# Shaping a nanobody against a plant SKP1-like protein

The site on this plant SKP1-like protein posed a problem of mixed chemistry. Its helices exposed aliphatic and aromatic side chains beside acidic and polar ones, so a binder had to cover nonpolar surface without leaving polar groups cut off from water and unpartnered.

Target sequence: MAEQRVKLRSSDDEMFEVDEAVAFESQAVKNMIEDTGKDAVIPLPNVSSKILAKVIEYCKYHVDNQKQGEDKPPASEDEIKAWDADFVKVDQATLFDLILFNIKNDFTPEEEEEVRRENQWAFE

Starting nanobody: EVQLVESGGGQVETGGSLRLSCQASGSISDFNVMAWFRQRPGKEREFVATILIGDGTPTYGSSVKGRFTISRDNAKSTVYLQMNSLKPEDTAVYYCYAFSLLSNSWGQGTQVTVSS

The predicted pose of the binder on its target:
Amino acid sequence: MAEQRVKLRSSDDEMFEVDEAVAFESQAVKNMIEDTGKDAVIPLPNVSSKILAKVIEYCKYHVDNQKQGEDKPPASEDEIKAWDADFVKVDQATLFDLILFNIKNDFTPEEEEEVRRENQWAFE
Amino acid sequence: EVQLVESGGGQVETGGSLRLSCQASGSISDFNVMAWFRQRPGKEREFVATILIGDGTPTYGSSVKGRFTISRDNAKSTVYLQMNSLKPEDTAVYYCYAFSLLSNSWGQGTQVTVSS
């Protein structure tokens, strides 16, 4: 399978180059790519590099453990569940940033800012 | 896409209790987090409570901490919100939310009305 690469730019201007298959594992990232089109760089103005890096890490892990053909032993269901459980053991602000990143398909940027104001206690 | 259906909403007097349920159409063990949000009149949605599906660790918004308890039953694919000592400012549509870093899903919402 030919792998196309996409370039993503975080809100703090950090660049990420990832396989299209990895990026498309996240519905939120996929929607942003589809909304912007396949330009040379896809801006993600509402997600920091810290959060985007974690999203990409998660997506890459899951792509790598679903490889076609089974040429490599896939991770067991128990290993994947343990990895997933550990992945979200982060500070409260980071957790809520991850959740808000996935919600933004349902919010405009203005609505997202208001949600942050309503939930400021989570981010202090 | 997993479907989430809330139930248990209704009208209750100040100081009363309600228990909300959220039934998922598939296993909730496929998600990283389940959560309750609410939307009060004229406001945007706000976090109420979250629960890490892997170990059951809860987090609560400051306005509900000590009064609300989130819990899960993985065998029933259900998340609960026990709401005690209800106040008029708890009046809102309550939404169940399922999160993974790959996708998410919202319930349709259930109305909770707390009368004076």

All structures and binding effects described here were computed, not measured. Numbering runs sequentially along each chain rather than by an antibody scheme. Each candidate was made from, and compared with, the working design, meaning the best so far.

## 1. Y97G+F99Y

Y97G+F99Y was expected to be a much weaker binder than the starting nanobody. In CDR3, Tyr97 had rested against target Ile99 and Ile103, whereas glycine made no lasting contact. Binder Tyr99 reached those isoleucines but gave up phenylalanine's contacts with target Leu98 and Asn102. Poorer coverage of this nonpolar patch probably contributed.

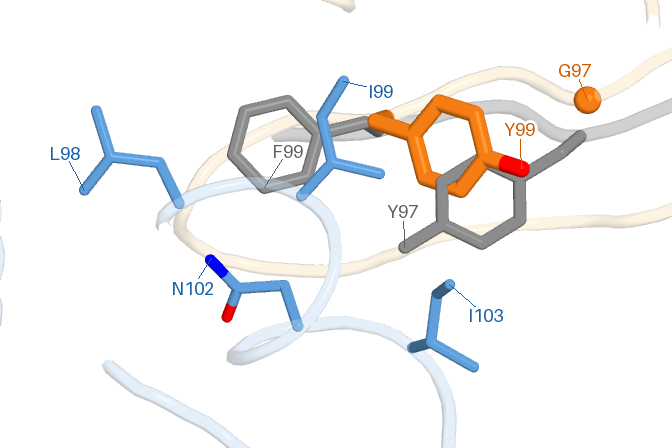
Y97G+F99Y beside target Leu98, Ile99, Asn102 and Ile103, with old side chains gray, new ones orange and target residues blue. The close-ups each come from a single predicted structure, whose polar contacts are dashed; the text follows the consensus of the predictions, so the two can differ.

## 2. L102N+N104L

L102N+N104L was inferior by the score. Binder Leu102 had touched target Glu25, Tyr58, Cys59 and His62 and paired its backbone with Gln27. Asparagine hydrogen-bonded to Glu25 but lost Cys59, His62 and Gln27. Binder Leu104 exchanged a hydrogen bond to the target Asn102 backbone for contact with Ile103. Either trade could have been costly.

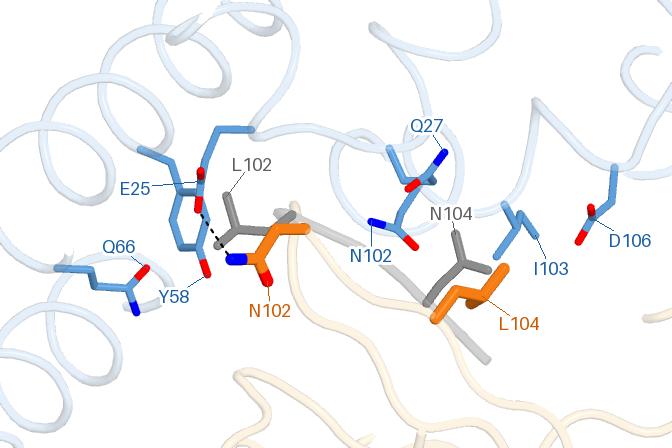
L102N+N104L with target Glu25, Gln27, Tyr58, Asn102 and Ile103.

## 3. N32I+L101H

A weaker binder was expected from N32I+L101H. Binder Leu101 had nestled among target Val55, Tyr58 and Phe87, while histidine instead hydrogen-bonded to Tyr58. In CDR1, Ile32 lost asparagine's bond to that tyrosine and added contact with target Asp84. A polar ring may have suited the hydrophobic cluster poorly, though neither mutation was tested alone.

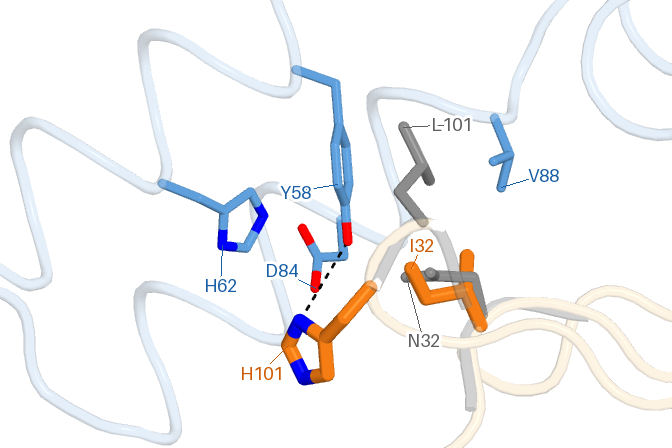
N32I+L101H near target Tyr58, His62, Asp84 and Val88, with the old binder superimposed on the new pose.

## 4. N32F+Y97F

By the score, N32F+Y97F was inferior. Binder Phe32 extended its contacts to target Asp84 and Phe87 but could not hydrogen-bond to Tyr58. Binder Phe97 kept both of tyrosine's isoleucine partners. Here, touching more of the target did not make a better design.

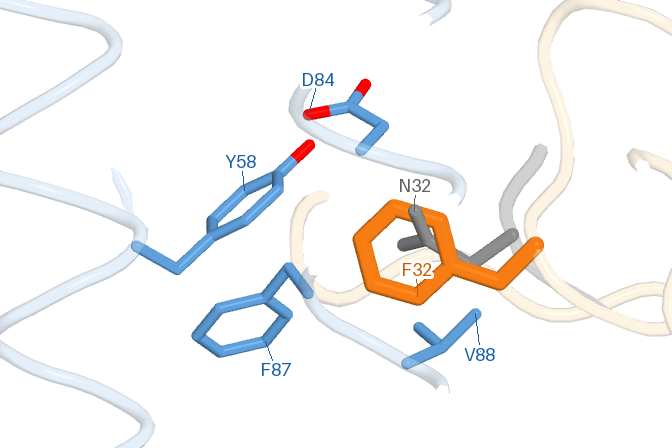
N32F among target Tyr58, Asp84, Phe87 and Val88.

## 5. V33L+F99Y

V33L+F99Y was expected to be a weaker binder. In CDR1, Leu33 pressed against target Leu95 and Ile99, which valine had only grazed, and binder Tyr99 retained phenylalanine's partners. The contacts did not explain the decline, although a hydroxyl on nonpolar surface may have been unfavorable.

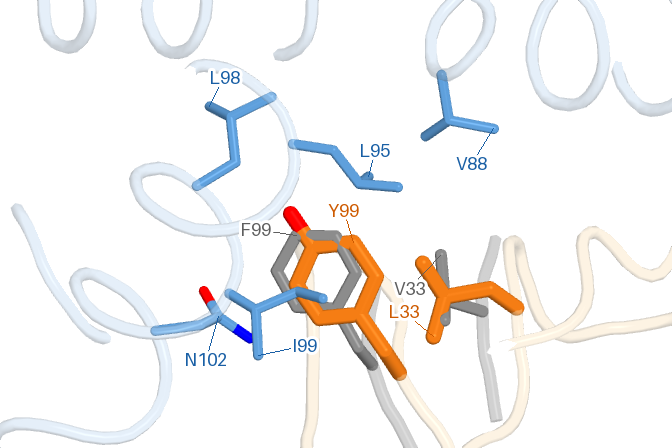
V33L+F99Y beside target Leu95, Leu98, Ile99 and Asn102.

## 6. N32D

N32D was about level by the score, so the starting nanobody remained the working design. Binder Asp32 preserved the hydrogen bond to target Tyr58 and the contact with Val88. Its negative charge lay near target Asp84, apparently at little net cost.

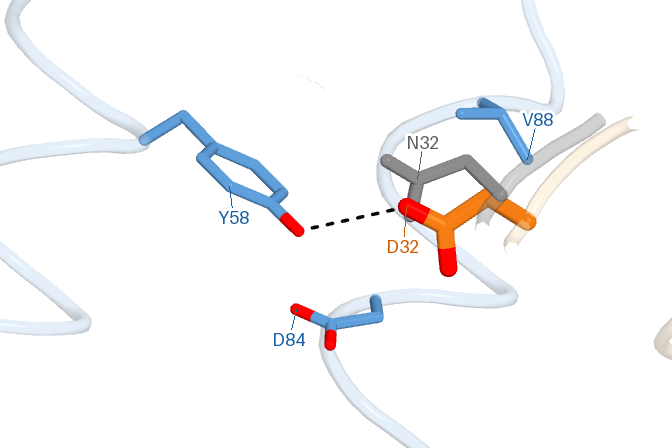
N32D with target Tyr58, Asp84 and Val88.

## 7. L101V+L102R

L101V+L102R was expected to be a stronger binder and became the working design. The smaller binder Val101 still met target Val55, Tyr58 and Phe87. Binder Arg102 kept the backbone pairing with target Gln27 and replaced some of leucine's packing with a salt bridge to Glu25 and a hydrogen bond to His62. Matching this polar edge plausibly helped, but the two mutations shared the credit.

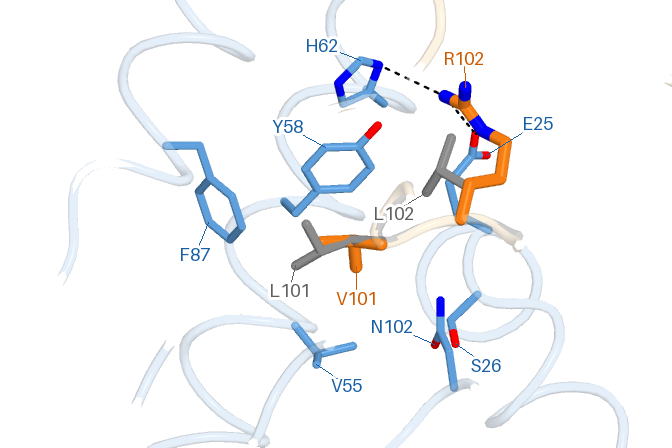
L101V+L102R among target Glu25, Val55, Tyr58, His62 and Phe87.

## 8. Y97L+S100A

Y97L+S100A was comparable by the score and was not kept. Binder Leu97 held target Ile103 but lost Ile99. Binder Ala100 retained serine's hydrogen bond to target Asn102, because that bond came from the backbone and needed no hydroxyl.

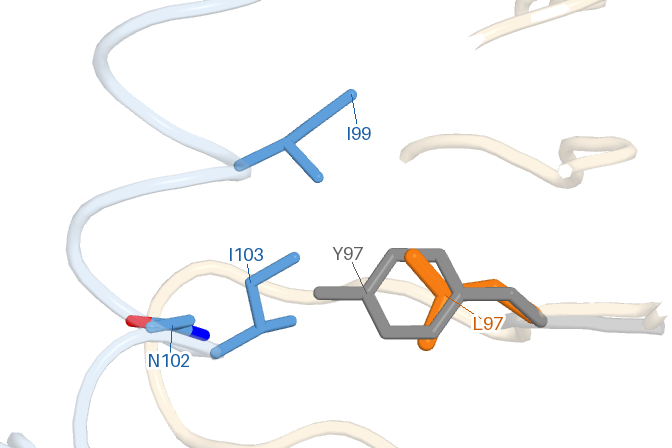
Y97L beside target Ile99, Asn102 and Ile103.

## 9. Y97F+S103R

With Y97F+S103R the design was superior by the score, and both mutations were carried forward. Binder Phe97 covered target Ile99 and Ile103 as tyrosine had, while binder Arg103, like serine, only brushed target Gln27 and Asn102. The contacts left the gain unexplained. Y97F had also appeared in the inferior fourth candidate, so its own effect remained uncertain.

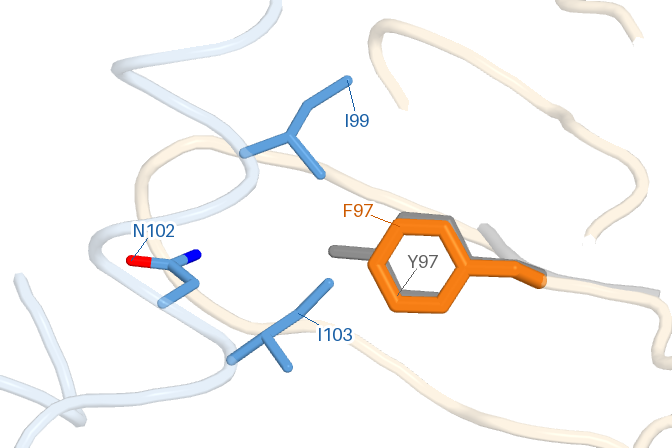
Y97F beside target Ile99, Asn102 and Ile103.

## 10. T59N

T59N was expected to bind about equally well and was not adopted. In CDR2, Thr59 had touched target Gln92 and Trp121. Asparagine added a hydrogen bond to Gln92 but lost the tryptophan, changes that may have cancelled.

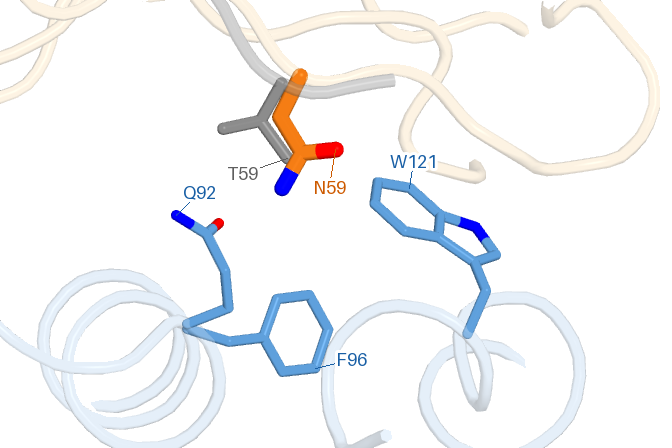
T59N with target Gln92, Phe96 and Trp121.

## 11. V101E

V101E was far inferior by the score. Binder Glu101 still touched target Tyr58 and Phe87 and hydrogen-bonded to Asn102, but it lost Val55. The loop's backbone bonds also shifted, with position 101 taking over target Gln27 from binder Arg102. This single mutation suggested that the hydrophobic cluster tolerated a carboxylate poorly, since removing water from a charge is expensive.

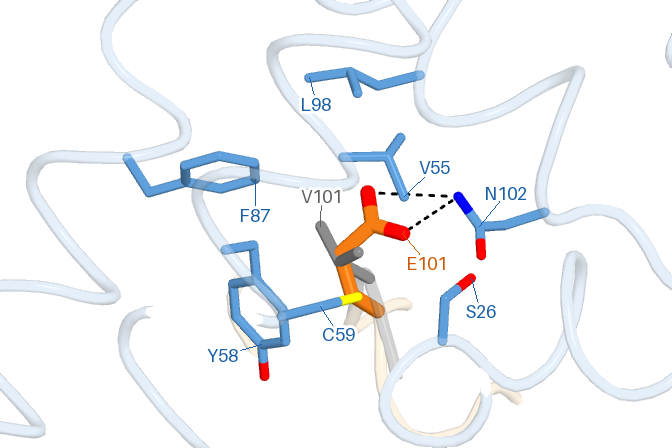
V101E among target Val55, Tyr58, Phe87 and Asn102.

## 12. N32Q

A stronger binder was expected from N32Q, which joined the working design. By this stage binder Asn32 touched only target Val88. Glutamine, one methylene longer, kept that contact, lay against target Asp84 and hydrogen-bonded to its backbone. Nearby, binder Ser29 gained a bond to target Lys81. The neutral amide's extra reach probably seated CDR1 better.

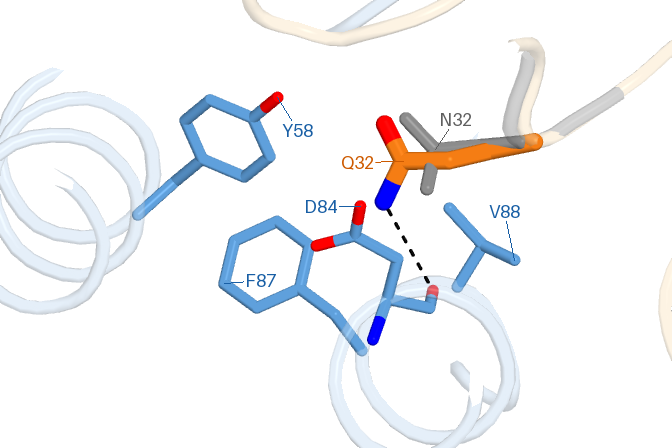
N32Q with target Tyr58, Asp84, Phe87 and Val88.

## 13. V101L+R102L

V101L+R102L, which restored both original leucines, was far inferior by the score. Binder position 101 kept its hydrophobic partners but lost its backbone bond to target Asn102. Binder Leu102 forfeited the salt bridge to target Glu25 and the bonds to His62 and Gln27. This agreed with the seventh candidate, again without separating the two positions.

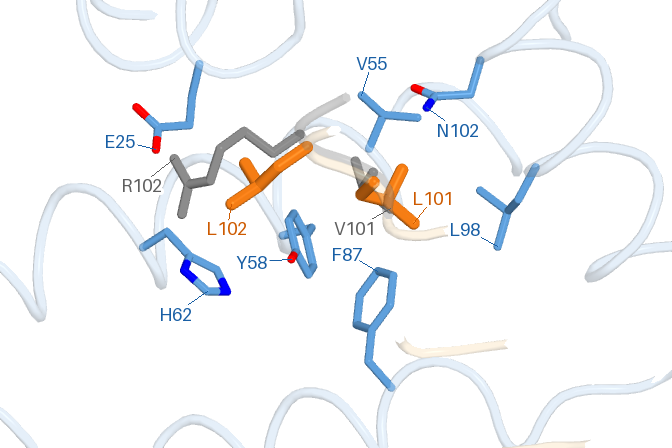
V101L+R102L among target Glu25, Val55, Tyr58, His62 and Phe87.

## 14. G54Q+F97R

G54Q+F97R was expected to be a much weaker binder. In CDR2, Gln54 made fuller contact with target Ala85 than glycine had. Binder Arg97 still touched target Ile103 but traded packing against Ile99 for a bond to its backbone. Charge on the isoleucine patch was a likely liability, though losing glycine's flexibility could also have mattered.

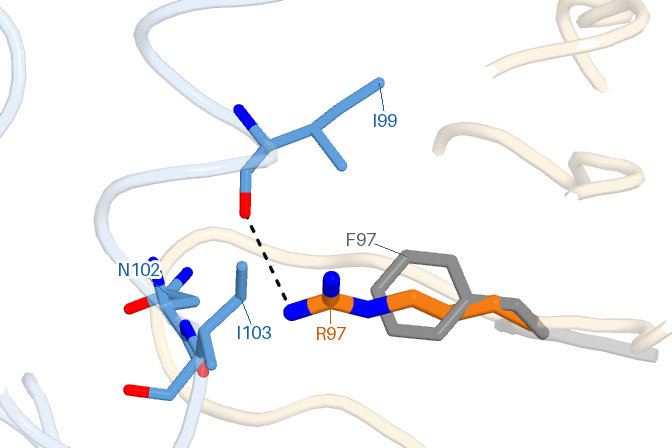
F97R beside target Ile99, Asn102 and Ile103.

## 15. V101S+N104G

By the score, V101S+N104G was far inferior. Of valine's target partners, binder Ser101 retained only Tyr58, and binder Gly104 lost asparagine's hydrogen bond to target Asn102. Both mutations removed interactions without adding any, which probably loosened CDR3.

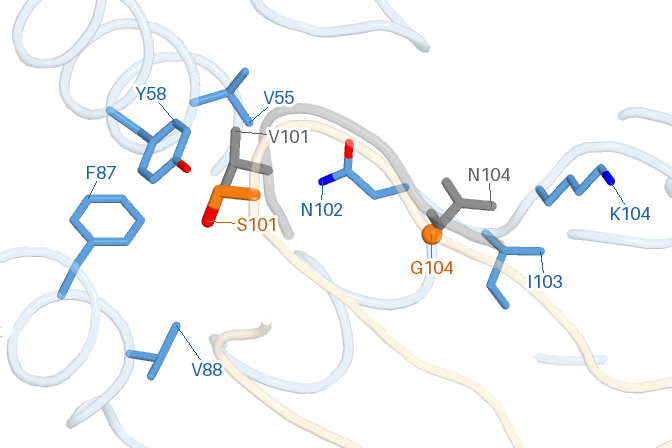
V101S+N104G with target Val55, Tyr58, Phe87 and Asn102.

## 16. S29D+V101F

A much weaker binder was expected from S29D+V101F. Binder Asp29 lost serine's bond to target Lys81 and formed no salt bridge in its place. Binder Phe101 kept the hydrophobic cluster and reached target Leu98, but CDR3 lost hydrogen bonds to target Gln27 and Asn102. The bulky ring may have displaced the loop.

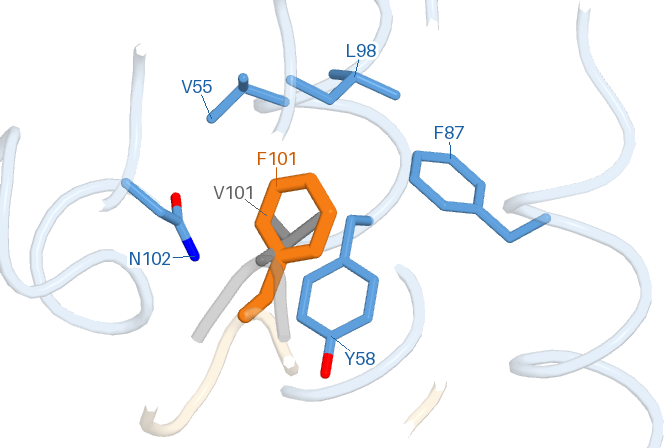
V101F among target Val55, Tyr58, Phe87, Leu98 and Asn102.

## The resulting design

The twelfth candidate was the best overall. It carried N32Q+Y97F+L101V+L102R+S103R, had a confidently predicted interface, and was expected to be a much stronger binder than the starting nanobody.

Final sequence: EVQLVESGGGQVETGGSLRLSCQASGSISDFQVMAWFRQRPGKEREFVATILIGDGTPTYGSSVKGRFTISRDNAKSTVYLQMNSLKPEDTAVYYCFAFSVRRNSWGQGTQVTVSS

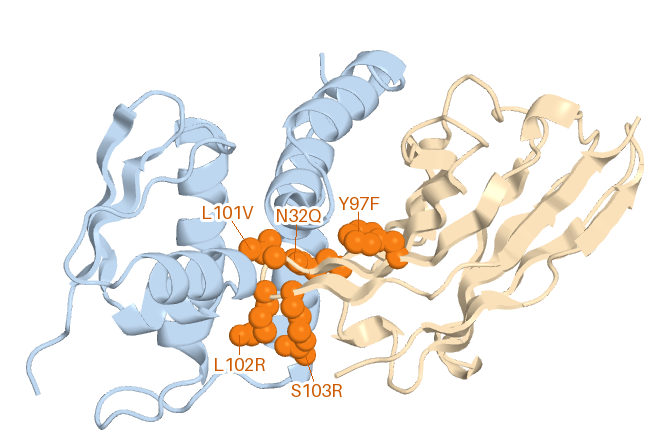
The final complex, with the target pale blue, the binder pale orange and side chains that differ from the start as orange spheres.

## What this target wanted

The predictions favored a CDR3 that was nonpolar over the hydrophobic patches and polar at their edge. Binder Phe97 and Phe99 covered target Leu98, Ile99 and Ile103, although tyrosine and leucine also seemed tolerable at 97. Compact Val101 fitted against target Val55, Tyr58 and Phe87, together with positively charged Arg102 facing target Glu25 and His62. In CDR1, the longer neutral amide of Gln32 gave the only gain traced to a single mutation. The binder's unmutated Phe47, Asp55 and Trp106 added contacts with target Phe96, Lys89 and Ile103, respectively.

The predictions most clearly disfavored glutamate at binder position 101. Paired mutations also argued, less directly, against polar or bulky residues there, glycine or arginine at 97, tyrosine at 99, and hydrophobic residues at 32.